Researcher: The target is a SnoaL-like domain-containing protein: MQTCSRKAQRPILSRMQTGRGYILMADRDSGLKCLNEFYRIFAAMELDEMAKIWSPLPDTFCHHPGWSPCVGPNAVMASWRNIMGQANQFSLTYEHLGDHHQGNLLMTTGREHLAGSPHDIVTTNLLRFEENAWKIFHHHSSPIFAATSNAQKEMLN

The starting minibinder is: NVAEDEGKIPALVFLLAIMLAPLGVEQIPSQDADGNPVLDLYIREDGRTTKRSYSVDEAQELLERLRRANARRQ

Folding the sequences together gives this model.
């Protein structure tokens, strides 16, 4: 059974008893812990852990800055392998701005900051509680456009 | 070697898209006349588009210069 908490020995799950028996309900806080674990894994460039936190289902997507869309779990994991294999110099932090939790779905919005970049990145993540664990099944990041600096223009000349 | 350099292009596109975001630069992986991997940058300015082709080494140097320039502004 996979969890989103790297340090937890078991997942924290909410249970709700219904007239048809028990259902497993994924509470908001466990979903947010999964999101924080995703950014820890991303910042640490831990490819094997990234593979565990992403959904294996076909409706899995990733939109990286500058890339064409990655569609399906194989393409998504190939994208992380490619980026992580060559990006050992960057450090990433995440700032949570808000979320929406409904049933087994969690949508999050936030900012990412890449060390060495003057521009923040806005991000949307979709998480889904699948069997016994939260999984990322959609990640979309976009740089924030700001006024062009003369230094950036000179670097291109 | 060609295969090793080609493997570096996806991460360079990722990092440069972030570092060059205000310029709206389109990046197209390509090859030079000898089949070596290059990264073509298309820069639109004043209604005109200029193409600059960067080898993998040149793109890595561009990225490093951008990182250093940003660090000095902080």
């Amino acid at each position: 059974m996979q969890t989103c908490s790297r340090k937890a020995q078991r997942p924290i799950l909410s249970r709700m008893q219904t007239g048809r028996g028990y259902i497993l309900m994924a509470d908001r806080d466990s979903g947010l812990k999964c999101l924080n674990e995703f950014y820890r894994i991303f910042a640490a460039m831990e490819l094997d852990e990234m593979a565990k936190i992403w959904s294996p289902l076909p409706d899995t997507f990733c939109h990286h800055p500058g890339w064409s869309p990655c569609v399906g779990p194989n393409a998504v994991m190939a994208s992380w392998r490619n980026i992580m294999g060559q990006a050992n110099q960057f450090s990433l932090t995440y700032e949570h701005l808000g979320d929406h939790h409904q049933g087994n779905l969690l949508m999050t919005t936030g900012r990412e900051h890449l060390a060495g970049s003057p521009h923040d990145i806005v991000t949307t993540n979709l998480l889904r509680f699948e069997e016994n664990a939260w999984k990322i099944f959609h990640h979309h990041s976009s740089p924030i456009f700001a006024a062009t600096s003369n230094a950036q223009k000179e670097m291109l000349n | 070697n060609v295969a090793e350099d080609e493997g570096k292009i996806p991460a360079l596109v990722f990092l440069l898209a972030i570092m060059l975001a205000p310029l709206g630069v389109e990046q197209i992986p390509s090859q030079d006349a000898d089949g070596n991997p290059v990264l073509d940058l298309y820069i639109r300015e004043d209604g005109r588009t200029t193409k600059r082709s960067y080898s993998v080494d040149e793109a890595q140097e561009l990225l490093e210069r951008l990182r250093r320039a940003n660090a000095r502004r902080q």

Modeller: All structures and effects on binding here come from structure prediction, so they are presumably fair guesses, but none is measured.

Researcher: What happens with K8->M and F14->I in the binder's first helix, plus L66->V in its second?

Modeller: This candidate ranks lower than the start, which remains the incumbent. Originally, binder F14 nestles among target H64, P65, I83 and F90, while K8 meets target Q86 and L66 meets target M155. The candidate has no reliable placement, so I can only infer that smaller side chains at 14 and 66 may leave gaps.

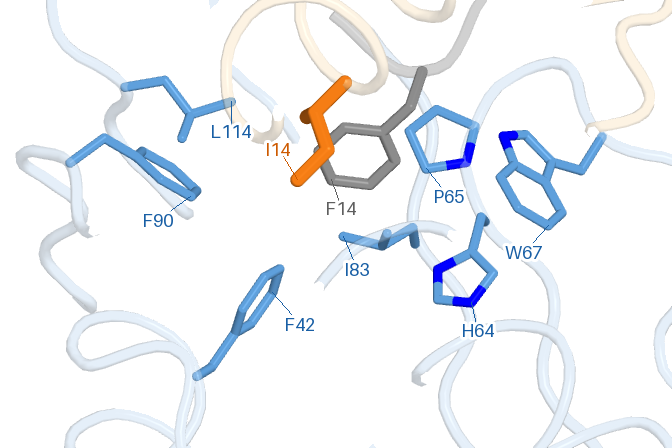
Binder F14->I near target H64, P65, I83 and F90, with the old side chain gray, the new one orange and target residues blue. Each close-up shows one of several predicted models, with close polar atoms joined by dashes; a bond that most other predictions lack is treated as absent in the text.

Researcher: And R73->A alone, late in the second helix?

Modeller: The ranking is about the same, and the incumbent stays. Binder R73 only grazes target P118 and S149, and alanine makes no lasting contact, so there seems little to lose.

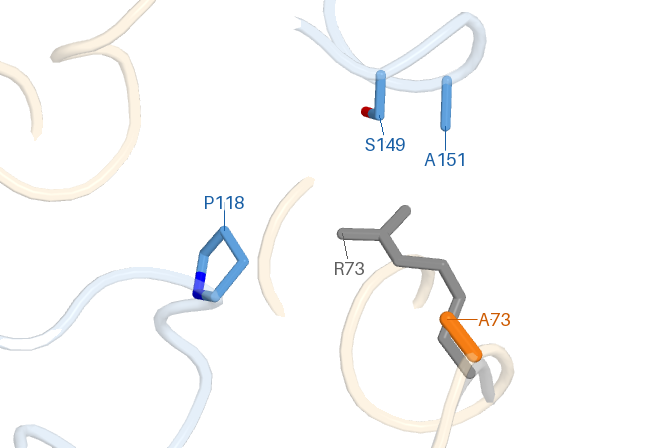
Binder R73->A with target P118, S149 and A151.

Researcher: What about F14->V with L15->F, neighbours in the first helix?

Modeller: The modelled interaction gets weaker, so neither is kept. Binder L15 normally touches target F90, beside the patch that binder F14 covers. Moving the aromatic ring one position along apparently fails to compensate, though the new arrangement is too uncertain to show why.

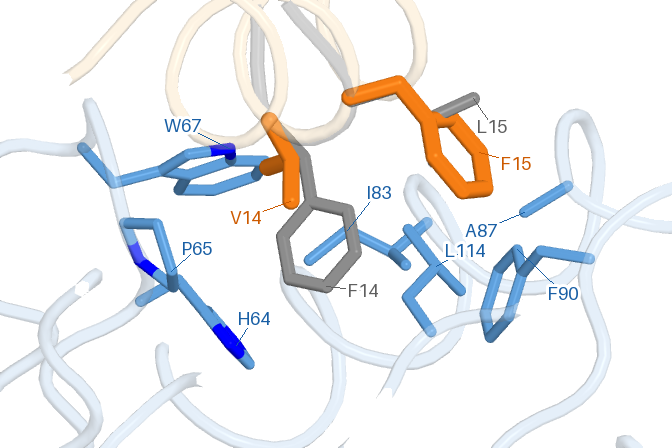
Binder F14->V and L15->F laid onto the earlier pose, with target H64, P65, I83 and F90.

Researcher: Suppose P10->A in the first helix comes with N70->R in the second.

Modeller: That pair ranks lower and is dropped. Binder P10 rests against target W67 and N82, and binder N70 hydrogen bonds to the backbone of target G116 and S117. Arginine may be too long to fit that loop, but without a dependable pose I cannot blame either mutation.

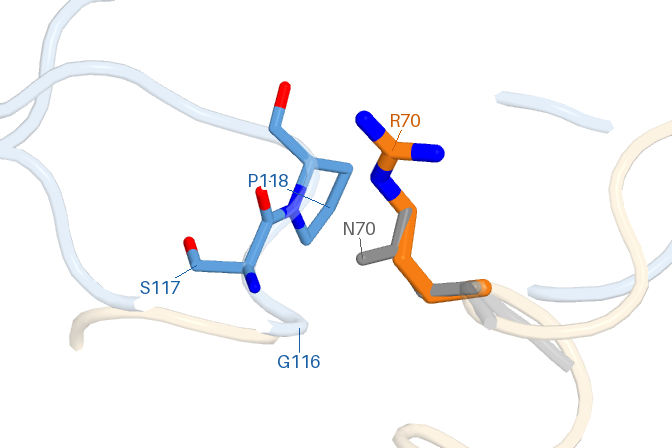
Binder N70->R beside target G116, S117 and P118.

Researcher: How do P10->I and L66->V fare with R52->Q, in the third strand?

Modeller: They rank lower, leaving the incumbent in place. Besides altering the residues facing target W67 and M155, they replace an arginine that hydrogen bonds to the backbone of target L156. Glutamine might not reach as far, but the candidate's contacts are unresolved.

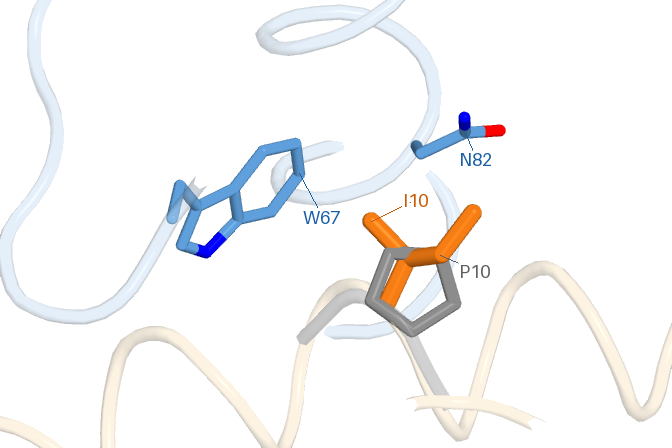
Binder P10->I beside target W67 and N82.

Researcher: What do L15->Y and M19->F do in the first helix?

Modeller: The modelled interaction gets stronger, and this becomes the incumbent. Where leucine meets only target F90, tyrosine also reaches target M45, I83 and A87 and hydrogen bonds to the I83 backbone. Binder F19 retains target S117 and P118 but gives up G116 and a backbone hydrogen bond to Q152. Tyrosine's ring and hydroxyl plausibly suit a greasy patch with exposed backbone, although the two mutations share the credit.

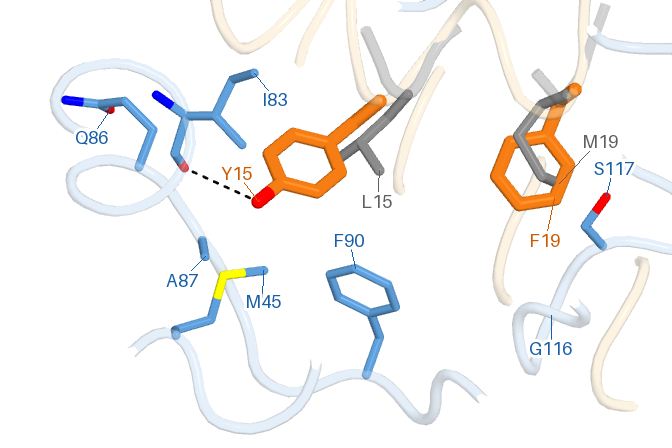
Binder L15->Y and M19->F with target M45, I83, A87, F90 and S117.

Researcher: On that background, what about P10->A with N70->A?

Modeller: It ranks lower and is not adopted. Binder A10 holds on to target W67 but loses N82, as do binder G7 and A11. Binder A70 still touches target G116, but lacks asparagine's contact with target P118 and its hydrogen bond, which in this incumbent goes to target Q152. Either set of losses could matter.

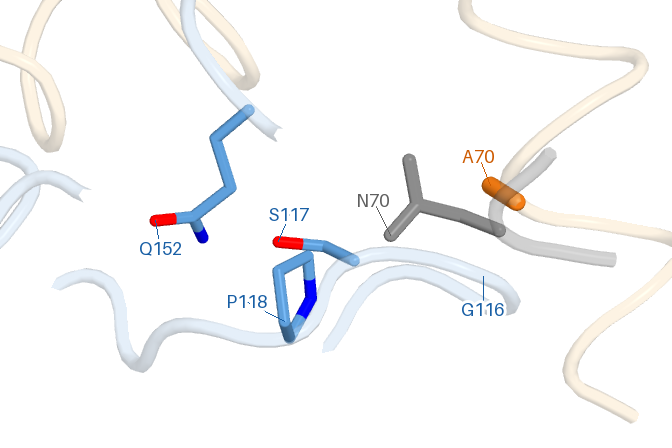
Binder N70->A with target G116, S117, P118 and Q152.

Researcher: And F19->S and P22->L in the first helix, with A69->V in the second?

Modeller: The modelled interaction gets far weaker, so the incumbent holds. There, binder F19 lies against target S117 and P118, P22 against target H119 and P143, and A69 against target M155. No trustworthy pose emerges for the candidate. Serine may strip away useful nonpolar surface, while the two bulkier residues may crowd close contacts.

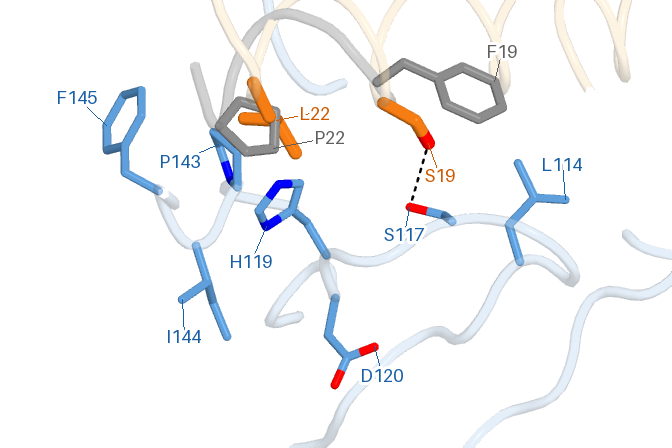
Binder F19->S and P22->L with target S117, H119, P143 and F145.

Researcher: What if F14->Y joins P10->A and N70->A?

Modeller: This ranks lower than the incumbent and is set aside. Binder Y14 keeps target H64, P65 and I83 but loses the incumbent's contact with target F42, and binder A70 again lacks the hydrogen bond. A hydroxyl may be unwelcome in that largely nonpolar pocket, but the two alanines already rank lower without it.

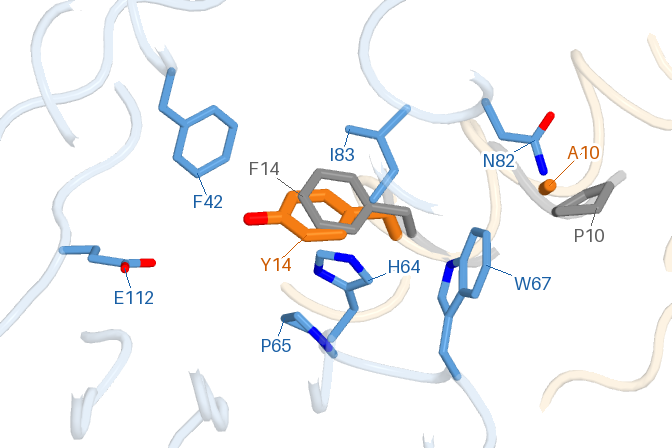
Binder F14->Y and P10->A with target F42, H64, P65, W67, N82 and I83.

Researcher: How about P10->A, A11->G and I18->P, all in the first helix?

Modeller: That ranks higher, and all three enter the incumbent. Binder A10 preserves proline's contacts with target W67 and N82. Binder G11 only brushes target N82 and Q86, where alanine sits firmly, and P18 trades target L114 for S117 while keeping I121. Elsewhere, binder Y15 gains target Q86, and N70 regains its hydrogen bond to target G116. Glycine and proline usually destabilize a helix; perhaps they let this one settle differently, but the contacts do not clearly explain the gain.

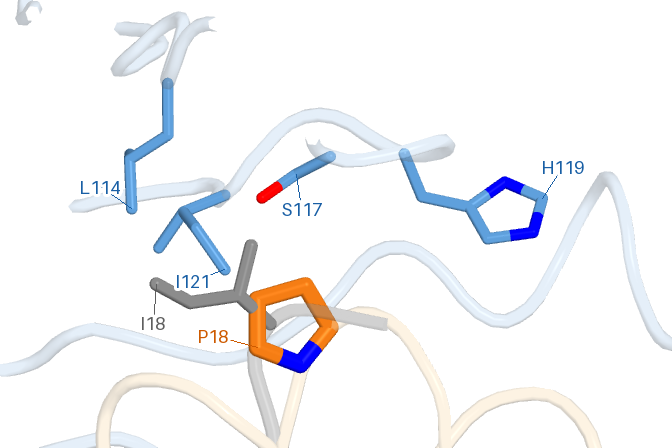
Binder I18->P with target L114, S117, H119 and I121.

Researcher: What comes of V13->S with F14->L in the same helix?

Modeller: A far lower ranking, so both are discarded. In the incumbent, binder V13 covers target G66 and W67, and F14 fits among target F42, H64, P65, I83 and L114. The candidate cannot be placed with confidence. Presumably a polar serine and a smaller leucine cover this surface poorly.

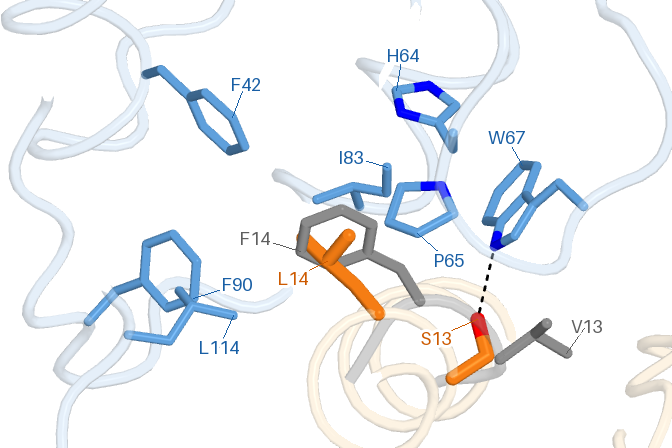
Binder V13->S and F14->L with target F42, H64, P65, W67, I83 and L114.

Researcher: And G11->L with F14->K?

Modeller: The modelled interaction becomes much weaker, and the incumbent stays. With no clear pose to inspect, I suspect that lysine brings a charge to the nonpolar pocket, while leucine may crowd target N82 and Q86, which glycine just skims.

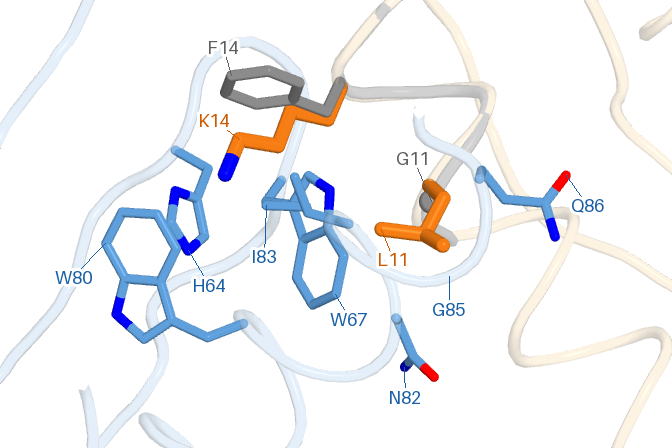
Binder G11->L and F14->K laid onto the earlier pose, with target H64, W67, N82, I83 and Q86.

Researcher: What about G11->A and Y15->A, with Q60->R in the second helix?

Modeller: This candidate ranks far lower and is dropped. Binder A15 touches only target F90, losing I83, Q86, A87 and the hydrogen bond. Binder A11 now leans on target Q86, while R60 loses glutamine's faint contact there. Since earlier incumbents tolerate alanine at 11, removing the tyrosine is the likeliest cause, though it is not isolated.

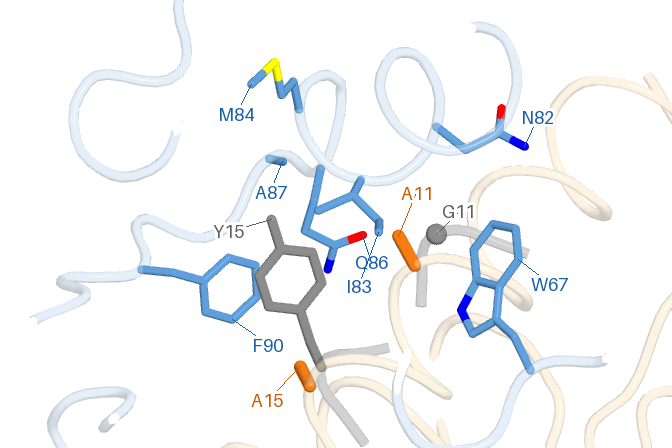
Binder Y15->A and G11->A with target N82, I83, Q86, A87 and F90.

Researcher: How does the first helix take A10->R and V13->P?

Modeller: The predicted interaction is far weaker, so neither carries forward. Both positions lose steady contact with the target, giving up G66, W67 and N82, including the backbone hydrogen bond to W67. Arginine may be too large here, and proline may distort the helix.

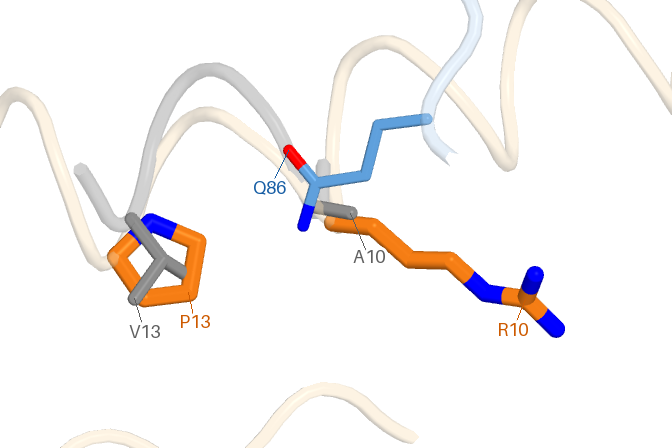
Binder A10->R and V13->P near target Q86, with the old binder laid onto the new pose.

Researcher: And L12->I with F19->L, also in that helix?

Modeller: They rank lower, and the incumbent is unchanged. Binder I12 meets target Q86 more fully than leucine does, but L19 keeps only target S117 and loses P118. Binder N70 also loses its hydrogen bond to target G116. Aromatic rings stack well on proline, which may favor phenylalanine at 19.

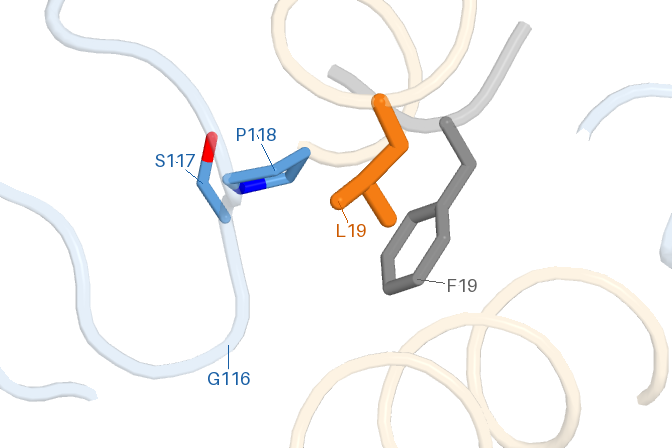
Binder F19->L beside target G116, S117 and P118.

Researcher: What does A17->Y do by itself in the first helix?

Modeller: It ranks higher and becomes the incumbent. Alanine reaches only target P65, whereas tyrosine spans target P65, G66, P143 and F145. The ring seems to fill open space between prolines and an aromatic side chain, outweighing losses elsewhere, such as binder F14's contact with target F42.

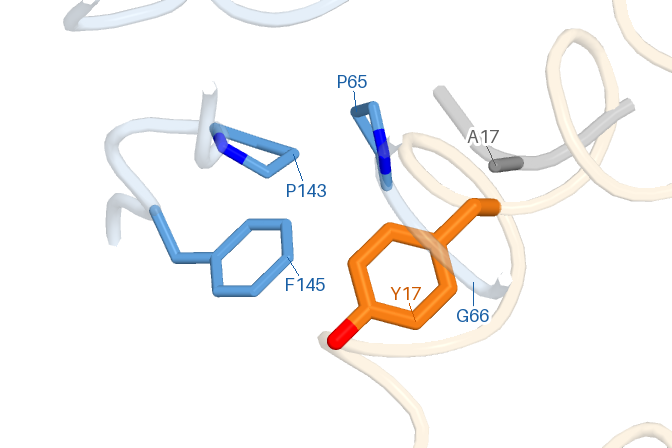
Binder A17->Y with target P65, G66, P143 and F145.

Researcher: What about E45->R in the second strand and Q74->R at the binder's tail?

Modeller: The ranking is essentially level, so neither is kept. Both original residues lack stable target contacts. Binder R45 adds a hydrogen bond to target N157, and R74 skims target H113 and S117. Such peripheral polar contacts may gain little over contact with water.

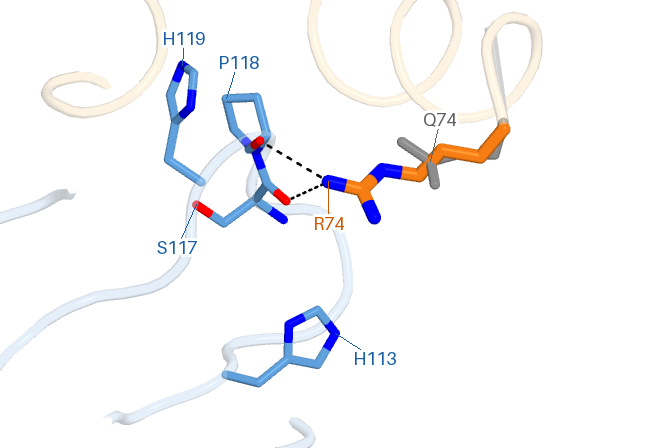
Binder Q74->R with target H113, S117, P118 and H119.

Researcher: Which design comes out best overall?

Modeller: The one carrying P10->A, A11->G, L15->Y, A17->Y, I18->P and M19->F. It ranks far higher than the start and has a confidently predicted interface.

Its sequence is: NVAEDEGKIAGLVFYLYPFLAPLGVEQIPSQDADGNPVLDLYIREDGRTTKRSYSVDEAQELLERLRRANARRQ

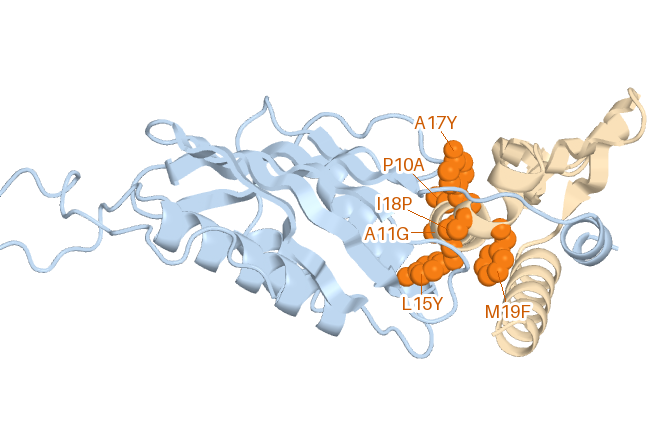
The whole final complex, with the target pale blue, the binder pale orange and side chains that differ from the start as orange spheres.

Researcher: So what does this target want from a binder?

Modeller: The predictions favor a first helix rich in aromatic side chains. Binder F14 fills the pocket at target H64, P65, I83 and L114, and Y15 covers target A87 and F90 while bonding to the I83 backbone. Binder Y17 bridges target P65 and F145, and F19 rests on target P118. Only the tyrosine at 17 is shown to help on its own.

Around these, they favor compact binder residues: A10 and V13 against target W67, glycine at 11, and prolines at 18 and 22. Further support comes from binder L23 against target L156, L66 against target M155, and N70 bonding to the backbone of target G116.

They argue against replacing binder F14 or N70, shrinking Y15 or F19, putting large or charged residues at 10 and 11, or using serine or proline at 13, although each warning rests on combined mutations. Adding or removing arginines at the rim makes little predicted difference.